The starting design is a 126-residue nanobody set against an antitoxin SocA-like Panacea domain-containing protein from Alphaproteobacteria. All three of its CDR loops reach a largely helical surface that mixes acidic and nonpolar side chains. Nothing here has been made or assayed, so every structure and binding effect is a prediction.

Target sequence: MTRFEFDWEKAIQAIDYIASLRPGLTQYYIGKVMFFADREHLIDFGRPISGDKYVAMEHGPVPSAIRDLLKTDTGYPDEIVDQLNGRLDIKPDGNKQHVFSKGVNDFPRLSGSDKAYLQASLDKYGAMSFTQLKAVSHKDPAYEAAWAKAGAANEMDVELWFDDFEDPDLAKAQLRENTQCIA

Starting nanobody: QVQLVESGGGLVQAGGSLRLSCAASGRTYILRAYGWFRQAPGKEREIVGAINWFIGEPYYADSVRGRVTISRDYAQNTVYLQMNSLKPEDTAVYYCAAKRRGLGNSYTDEKSYNYWGQGTQVTVSS

This is the structural model for those sequences.
């Protein structure tokens, strides 16, 4: 199964970029906007934005490391927690958490294509109702395959996004070459 | 499979405007980009412009830059070509084409387009 190394600094800046464009999105919406941006960027450029692992949960794909970043979990090193707190203000409201940018407005880890894909994902999927977003995320072929397996939170296989390519074997071979650490 | 149907062609005066539509049906979720091509009598088919489906970013051939706009409608699976300041040399059959997911990003390579409409005639009178 093809996996990328998670880039926590880039992921925090990606979340900050989303929140700067649309303040107050919940963790659910942040996760889904990230999912579609990561998927489409991987398909078009052969690399993800965040490098996160996605797992199939009841309400759709979930970015594992980003989900943990948005908790008040003390398991992360102080450097990561400090960067997160320097950029984001996460406000609880019942069982939801609303994500706000602190207005740093500088995103040195995001390329032009990263920003464009985050913006496009936000515009399309951030505007959907919960029911619509859940439904469209459930139709993803990597989600469907992982959800069909026994167990909980099964990892989604990103290579399944390449099955509809004109030359799937070549596309998957290039994807595997691109799994080197992206610094 | 995928079907593409153009509409909106016809006769228009020089200096006028025309809007072409391309409605996609079938397995449209496999499509990454749409292109507009044209073929004037006795000439090779040439690109007019293209649009990336997810980003919505257009590309325009130099010969039409500033006179055309390509846009899309997610809900209708439809791509538009708005043509302004039309000239008699714009007279051609206009084709909608679509690319399925692939490794190349060449908007100008006709061979990279997997699906084609039947074309719609545009005639610009002087």
């Amino acid at each position: 199964m093809t996996r990328f190394e998670f880039d926590w600094e880039k992921a925090i800046q990606a979340i900050d970029y989303i929140a700067s464009l649309r303040p107050g999105l919940t963790q659910y919406y942040i996760g889904k906007v990230m999912f579609f941006a990561d998927r489409e960027h991987l398909i078009d450029f052969g690399r993800p934005i965040s490098g996160d692992k996605y797992v199939a949960m009841e309400h759709g794909p979930v970015p594992s490391a980003i989900r943990d970043l948005l908790k008040t979990d003390t398991g992360y090193p102080d450097e990561i927690v400090d960067q997160l707190n320097g950029r984001l203000d996460i406000k609880p409201d019942g069982n939801k958490q609303h994500v706000f940018s602190k207005g740093v407005n500088d995103f040195p880890r995001l390329s032009g294509s990263d920003k464009a894909y985050l913006q496009a994902s936000l515009d399309k999927y951030g505007a959907m109702s919960f029911t619509q977003l859940k439904a469209v995320s459930h139709k993803d072929p990597a989600y469907e395959a992982a959800w069909a397996k026994a167990g909980a939170a099964n990892e989604m296989d990103v290579e399944l996004w390449f099955d509809d390519f004109e030359d799937p074997d070549l596309a998957k071979a290039q994807l595997r070459e691109n799994t080197q650490c992206i610094a | 499979q995928v079907q593409l149907v153009e509409s909106g062609g016809g006769l228009v005066q020089a200096g006028g405007s025309l809007r072409l539509s391309c409605a996609a049906s079938g397995r449209t979720y496999i499509l990454r980009a749409y292109g507009w091509f044209r073929q004037a009598p006795g000439k090779e088919r040439e690109i007019v412009g293209a649009i990336n489906w997810f980003i919505g970013e257009p590309y325009y051939a130099d010969s039409v830059r500033g006179r055309v706009t390509i846009s899309r409608d997610y809900a209708q699976n439809t791509v538009y070509l708005q043509m302004n300041s039309l000239k008699p040399e714009d007279t051609a059959v206009y084709y909608c084409a679509a690319k399925r997911r692939g490794l190349g990003n060449s908007y100008t390579d006709e061979k990279s387009y997997n699906y084609w409409g039947q074309g719609t005639q545009v005639t610009v009178s002087s």

Residues are numbered sequentially along each chain, not by an antibody scheme. In CDR1, R27 and I30 meet target D164, while R32 forms salt bridges with target E40 and D44. In CDR2, F54 and I55 lie against the target helix bearing Y117 and A120, and framework Y74 rests on target K124. In CDR3, R100 hydrogen-bonds to the backbone of target D164, R101 pairs with target E40, and L103 touches target L170 and A171.

Each variant edits the best nanobody so far, called the working design, and is compared with it.

Problem: What does R32->F do in CDR1?

Solution: The variant is inferior by the score. Arginine bridges to target E40 and D44, whereas the model cannot place phenylalanine with confidence. An uncharged ring probably has little to offer these carboxylates, so R32 stays.

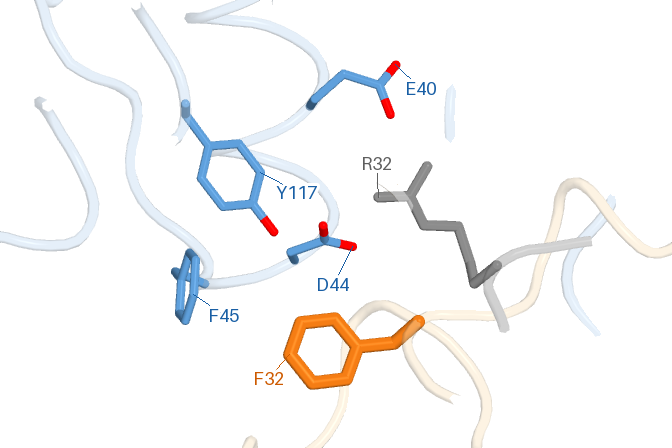
R32->F near target E40, D44, F45 and Y117, with the old side chain in gray, the new one in orange and the target in blue. The close-ups each come from a single predicted structure, whose polar contacts are dashed; only those that persist from model to model count as bonds in the text.

Problem: How does I55->T fare in CDR2?

Solution: It comes out ahead in the prediction and joins the working design. Isoleucine touches target Y117 and A120; threonine touches A116 and Y117. A smaller, more polar side chain may fit this stretch of helix more comfortably, though the contacts alone do not settle why.

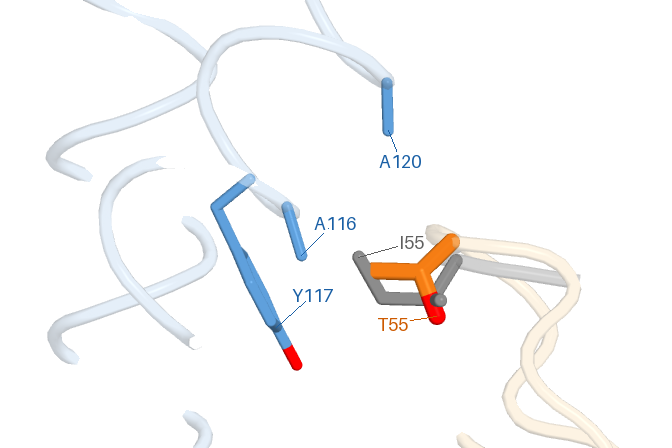
I55->T beside target A116, Y117 and A120.

Problem: What follows from N52->S, also in CDR2?

Solution: Binding is predicted to weaken, and N52 is kept. In the working design, asparagine hydrogen-bonds to target Y117, but serine, perhaps too short, finds no lasting partner. Binder R101 also takes over the salt bridge to target E40 from R32 and loses a backbone hydrogen bond with target E166.

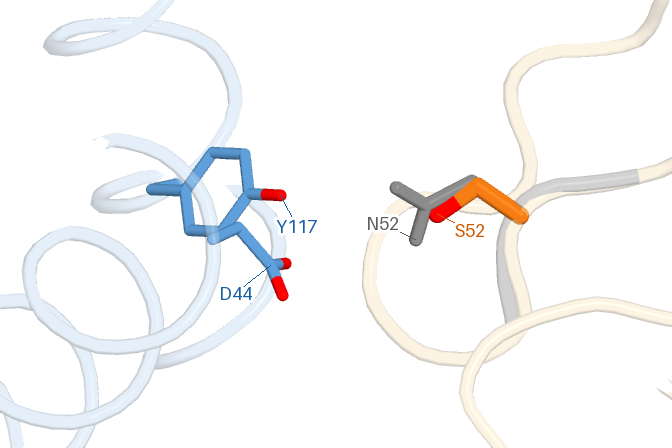
N52->S near target D44 and Y117.

Problem: What is the effect of L103->Y in CDR3?

Solution: The prediction is essentially unchanged, so leucine remains. Leucine touches target L170, while tyrosine lies against F45, G46 and Q174 and hydrogen-bonds to the backbone of A171. The cost of taking its hydroxyl out of water may offset these new contacts.

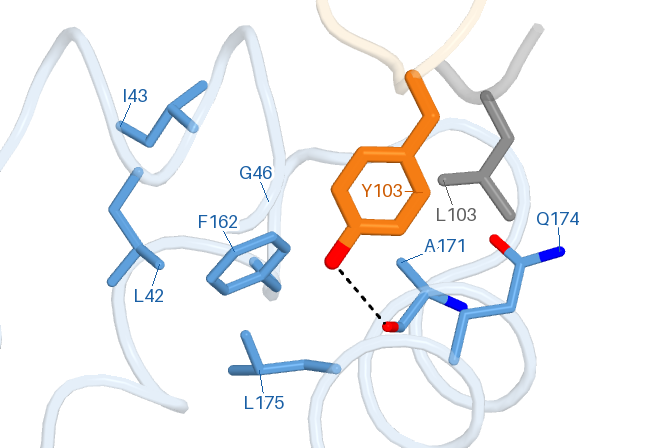
L103->Y among target L42, I43, G46, F162, A171, Q174 and L175.

Problem: How does N52->T compare with the working design?

Solution: This variant is less likely to bind, by the model, and is set aside. Like serine, threonine loses the hydrogen bond to target Y117, suggesting that a short hydroxyl side chain cannot replace the amide. The same changes at binder R32 and R101 recur, and L103 leaves target L170.

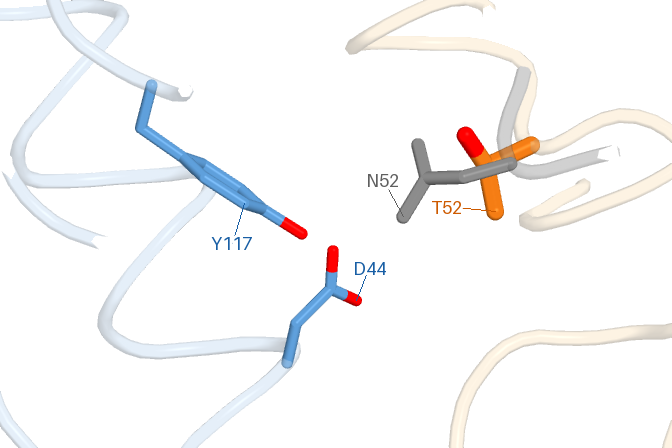
N52->T near target D44 and Y117.

Problem: What happens with L103->F?

Solution: The predicted effect is positive, and F103 enters the working design. The ring trades leucine's contact with target L170 for a pocket lined by F45, G46, F162, F165, A171 and Q174. Given the tyrosine result, this pocket seems to prefer an aromatic ring without a polar tip. The gain comes even though binder Y74 leaves target K124 and R101 loses its backbone bond with target E166.

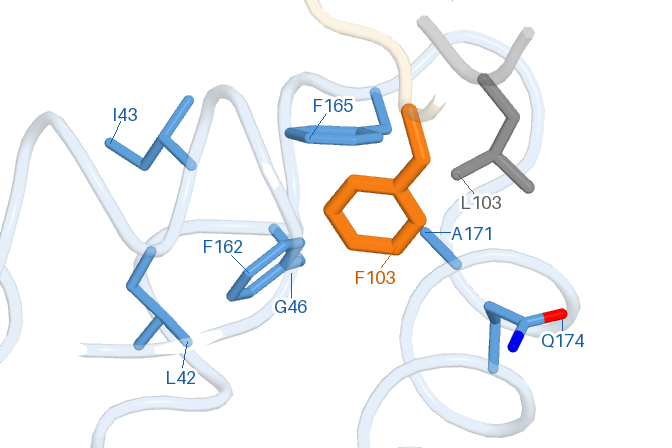
L103->F among target L42, I43, G46, F162, F165, A171 and Q174.

Problem: What does A33->F change in CDR1?

Solution: The two designs are about level by the score, and alanine stays. Neither side chain makes a consistent contact with the target, so the extra bulk presumably has nothing there to grip.

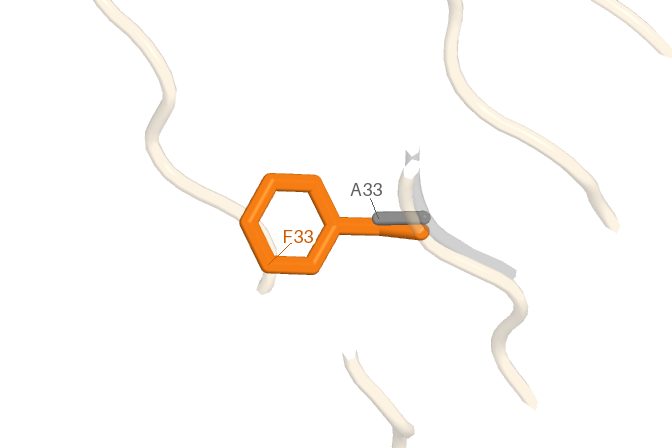
A33->F, with no target residue close enough to be drawn.

Problem: How does the interface respond to F54->L in CDR2?

Solution: The variant falls far behind in the prediction, so F54 is retained. Phenylalanine spans target E40, Y117, A120 and S121, while leucine reaches only E40 and Y117. Binder F103 also exchanges target A171 for L175. A branched side chain likely cannot cover this patch as a flat ring does.

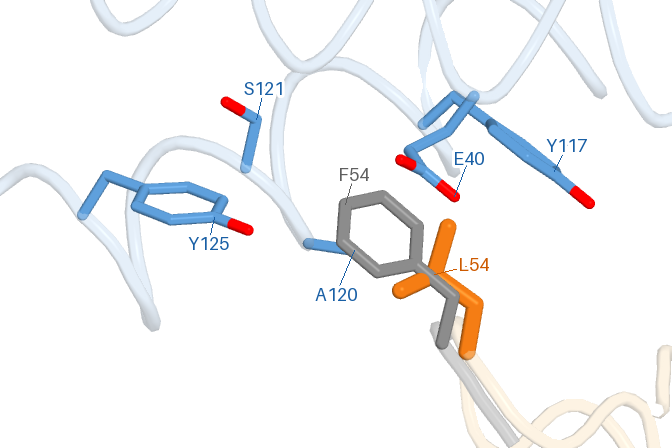
F54->L against target E40, Y117, A120, S121 and Y125.

Problem: What comes of Y29->R in CDR1?

Solution: Predicted binding hardly moves, and Y29 stays. Tyrosine only grazes target D164, whereas arginine forms a salt bridge with it, and binder Y74 returns to target K124. Charge pairs exposed to water often bring little net gain, which may be the case here.

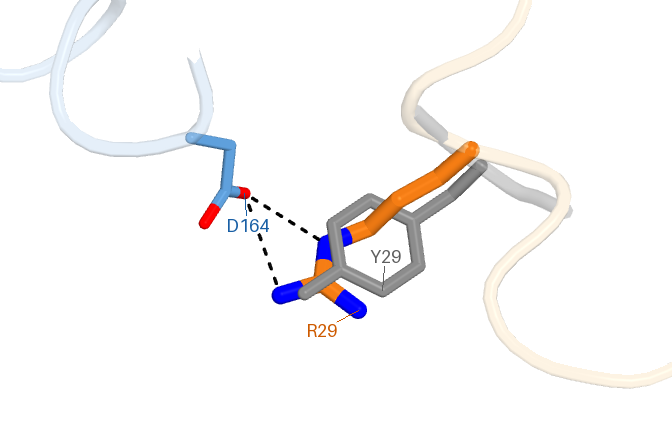
Y29->R beside target D164.

Problem: Where does N52->Y leave the design?

Solution: It is predicted to bind more weakly and is not adopted. Asparagine's hydrogen bond to target Y117 gives way to a glancing touch, and a new hydrogen bond from binder N114 to target E166 does not make up the difference. Small and large replacements alike lose the Y117 bond, suggesting that asparagine's length and geometry both matter.

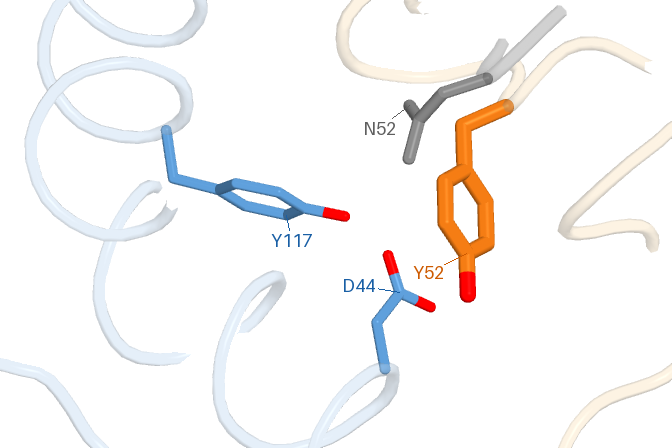
N52->Y near target D44 and Y117.

Problem: What does the model make of F54->M?

Solution: The predicted effect is strongly negative, and phenylalanine stays. Methionine reaches the same target residues, E40, Y117, A120 and S121, and binder Y74 regains target K124, so the contacts do not explain the drop. Taken with leucine, the result suggests a need for a rigid aromatic face that greasiness alone cannot meet.

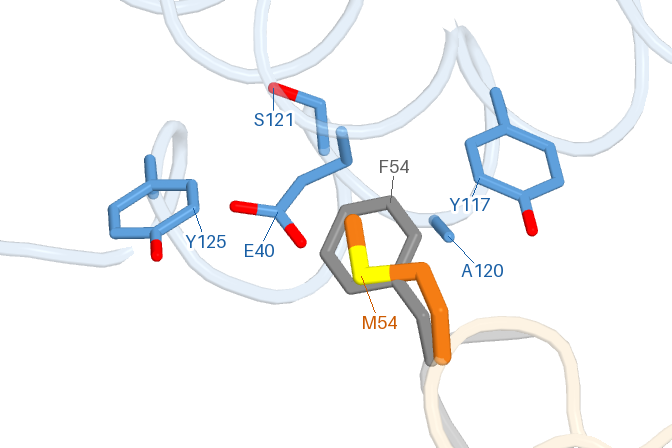
F54->M against target E40, Y117, A120, S121 and Y125.

Problem: How does Y29->H play out?

Solution: It finishes roughly even in the prediction, leaving the working design as it is. Histidine turns tyrosine's faint contact with target D164 into a hydrogen bond, while binder F103 loses target A171. As with arginine, another polar link to D164 appears to be worth little.

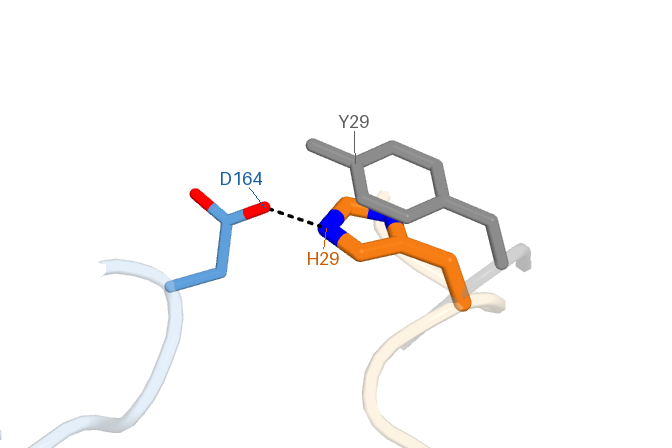
Y29->H beside target D164.

Problem: What does T55->I do now that F103 is in place?

Solution: The reversal is inferior by the score, so threonine stays. Here threonine touches target A116, Y117 and A120, and isoleucine keeps only A116 and Y117. Binder Y74 regains target K124, but N52 loses its hydrogen bond to target Y117. Threonine may therefore help partly by leaving room for that bond.

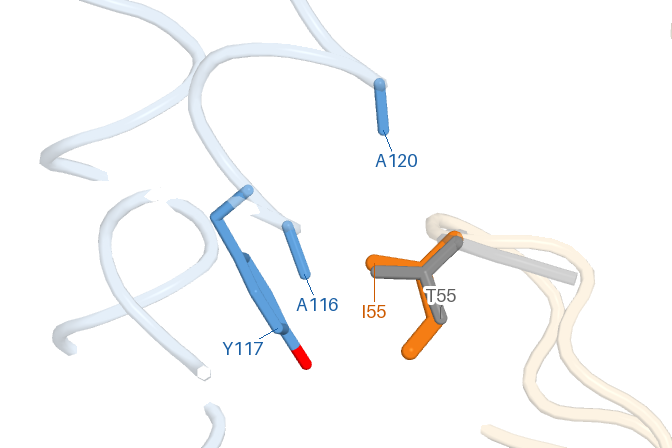
T55->I beside target A116, Y117 and A120.

Problem: What is the result of R32->H?

Solution: The model rates this variant less likely to bind, and R32 is kept. Histidine still lies against target D44, but a hydrogen bond replaces arginine's salt bridge. Added contacts from binder Y29 to target D164 and from Y74 to target K124 do not compensate. Both histidine and phenylalanine point to a need for a long, positively charged side chain.

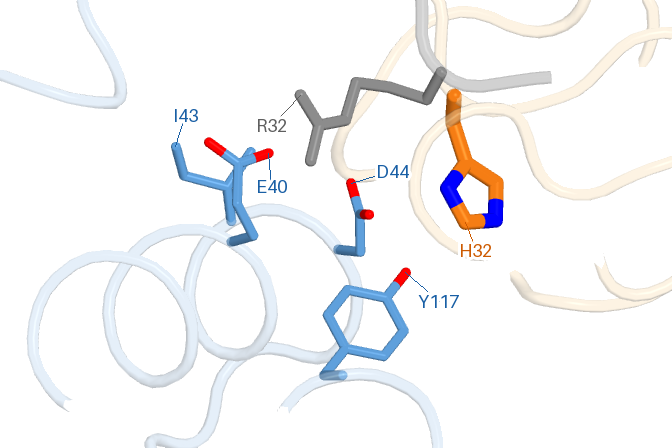
R32->H near target E40, I43, D44 and Y117.

Problem: What happens when CDR3 takes G104->F?

Solution: The variant is predicted to bind much more tightly and becomes the working design. Glycine just brushes target D44. Phenylalanine lies against D44 and F45, and its backbone hydrogen-bonds to that of D44; binder Y74 also returns to target K124. The ring probably covers unused surface while steadying a flexible loop.

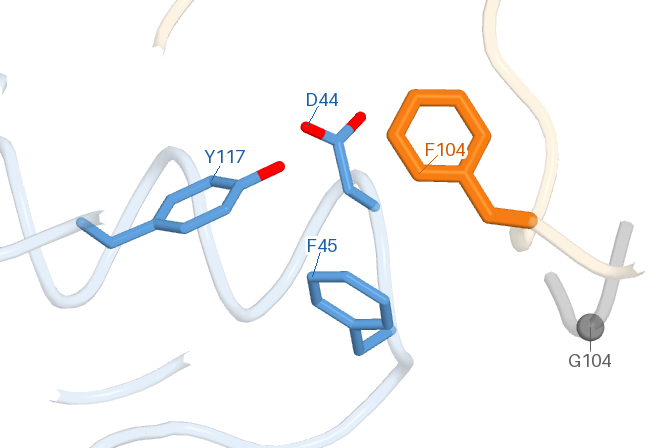
G104->F beside target D44, F45 and Y117.

Problem: What does F103->Q do with F104 next door?

Solution: It comes out behind in the prediction, so F103 stays. Phenylalanine sits among target I43, F45, G46, F162, F165, A171 and Q174, but glutamine merely skims D44, and the nanobody shifts. Binder R32 loses its salt bridges and R100 its bond to the target's D164 backbone, while R27, Y29 and I30 find new contacts at target D164 and F165. The buried ring seems to anchor the whole pose.

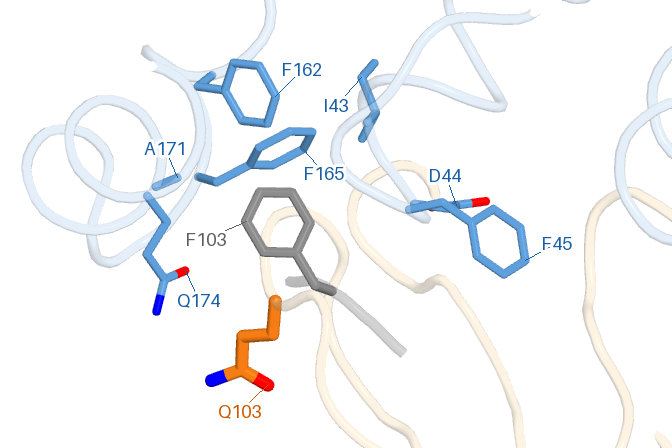
F103->Q near target I43, D44, F45, F162, F165, A171 and Q174.

The best design overall carries I55->T, L103->F and G104->F. It is far superior to the start by the score, and its interface is modelled with confidence.

Final nanobody: QVQLVESGGGLVQAGGSLRLSCAASGRTYILRAYGWFRQAPGKEREIVGAINWFTGEPYYADSVRGRVTISRDYAQNTVYLQMNSLKPEDTAVYYCAAKRRGFFNSYTDEKSYNYWGQGTQVTVSS

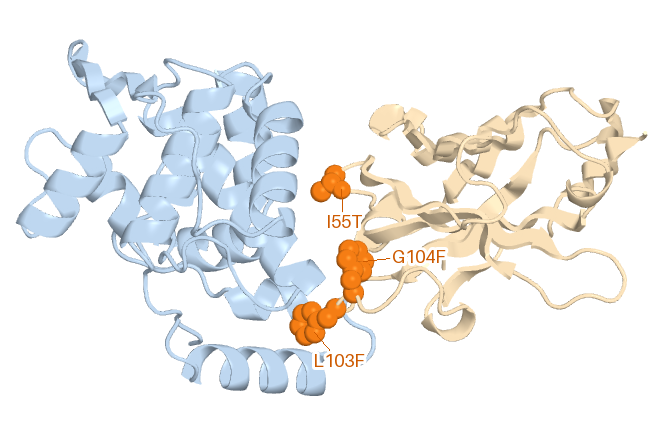
The final complex, with the target in pale blue, the binder in pale orange and the side chains that differ from the start as orange spheres.

Against this target, the predictions favor an interface carried by aromatic rings. Binder F54 covers the patch around target Y117 and A120, F103 fills the pocket lined by target F45, F162 and F165, and F104 lies over target D44 and F45.

Around those rings, they favor specific polar partners: arginine at binder position 32 for target E40 and D44, asparagine at 52 for target Y117, and a compact threonine at 55. Binder R27, R100 and R101 also hold the region from target W161 to E166, although no variant tests them.

The model argues against leucine or methionine at binder position 54, glutamine at 103, isoleucine at 55, and giving up R32 or N52. Extra bulk at 33, or another polar link from 29 to target D164, brings no clear predicted gain.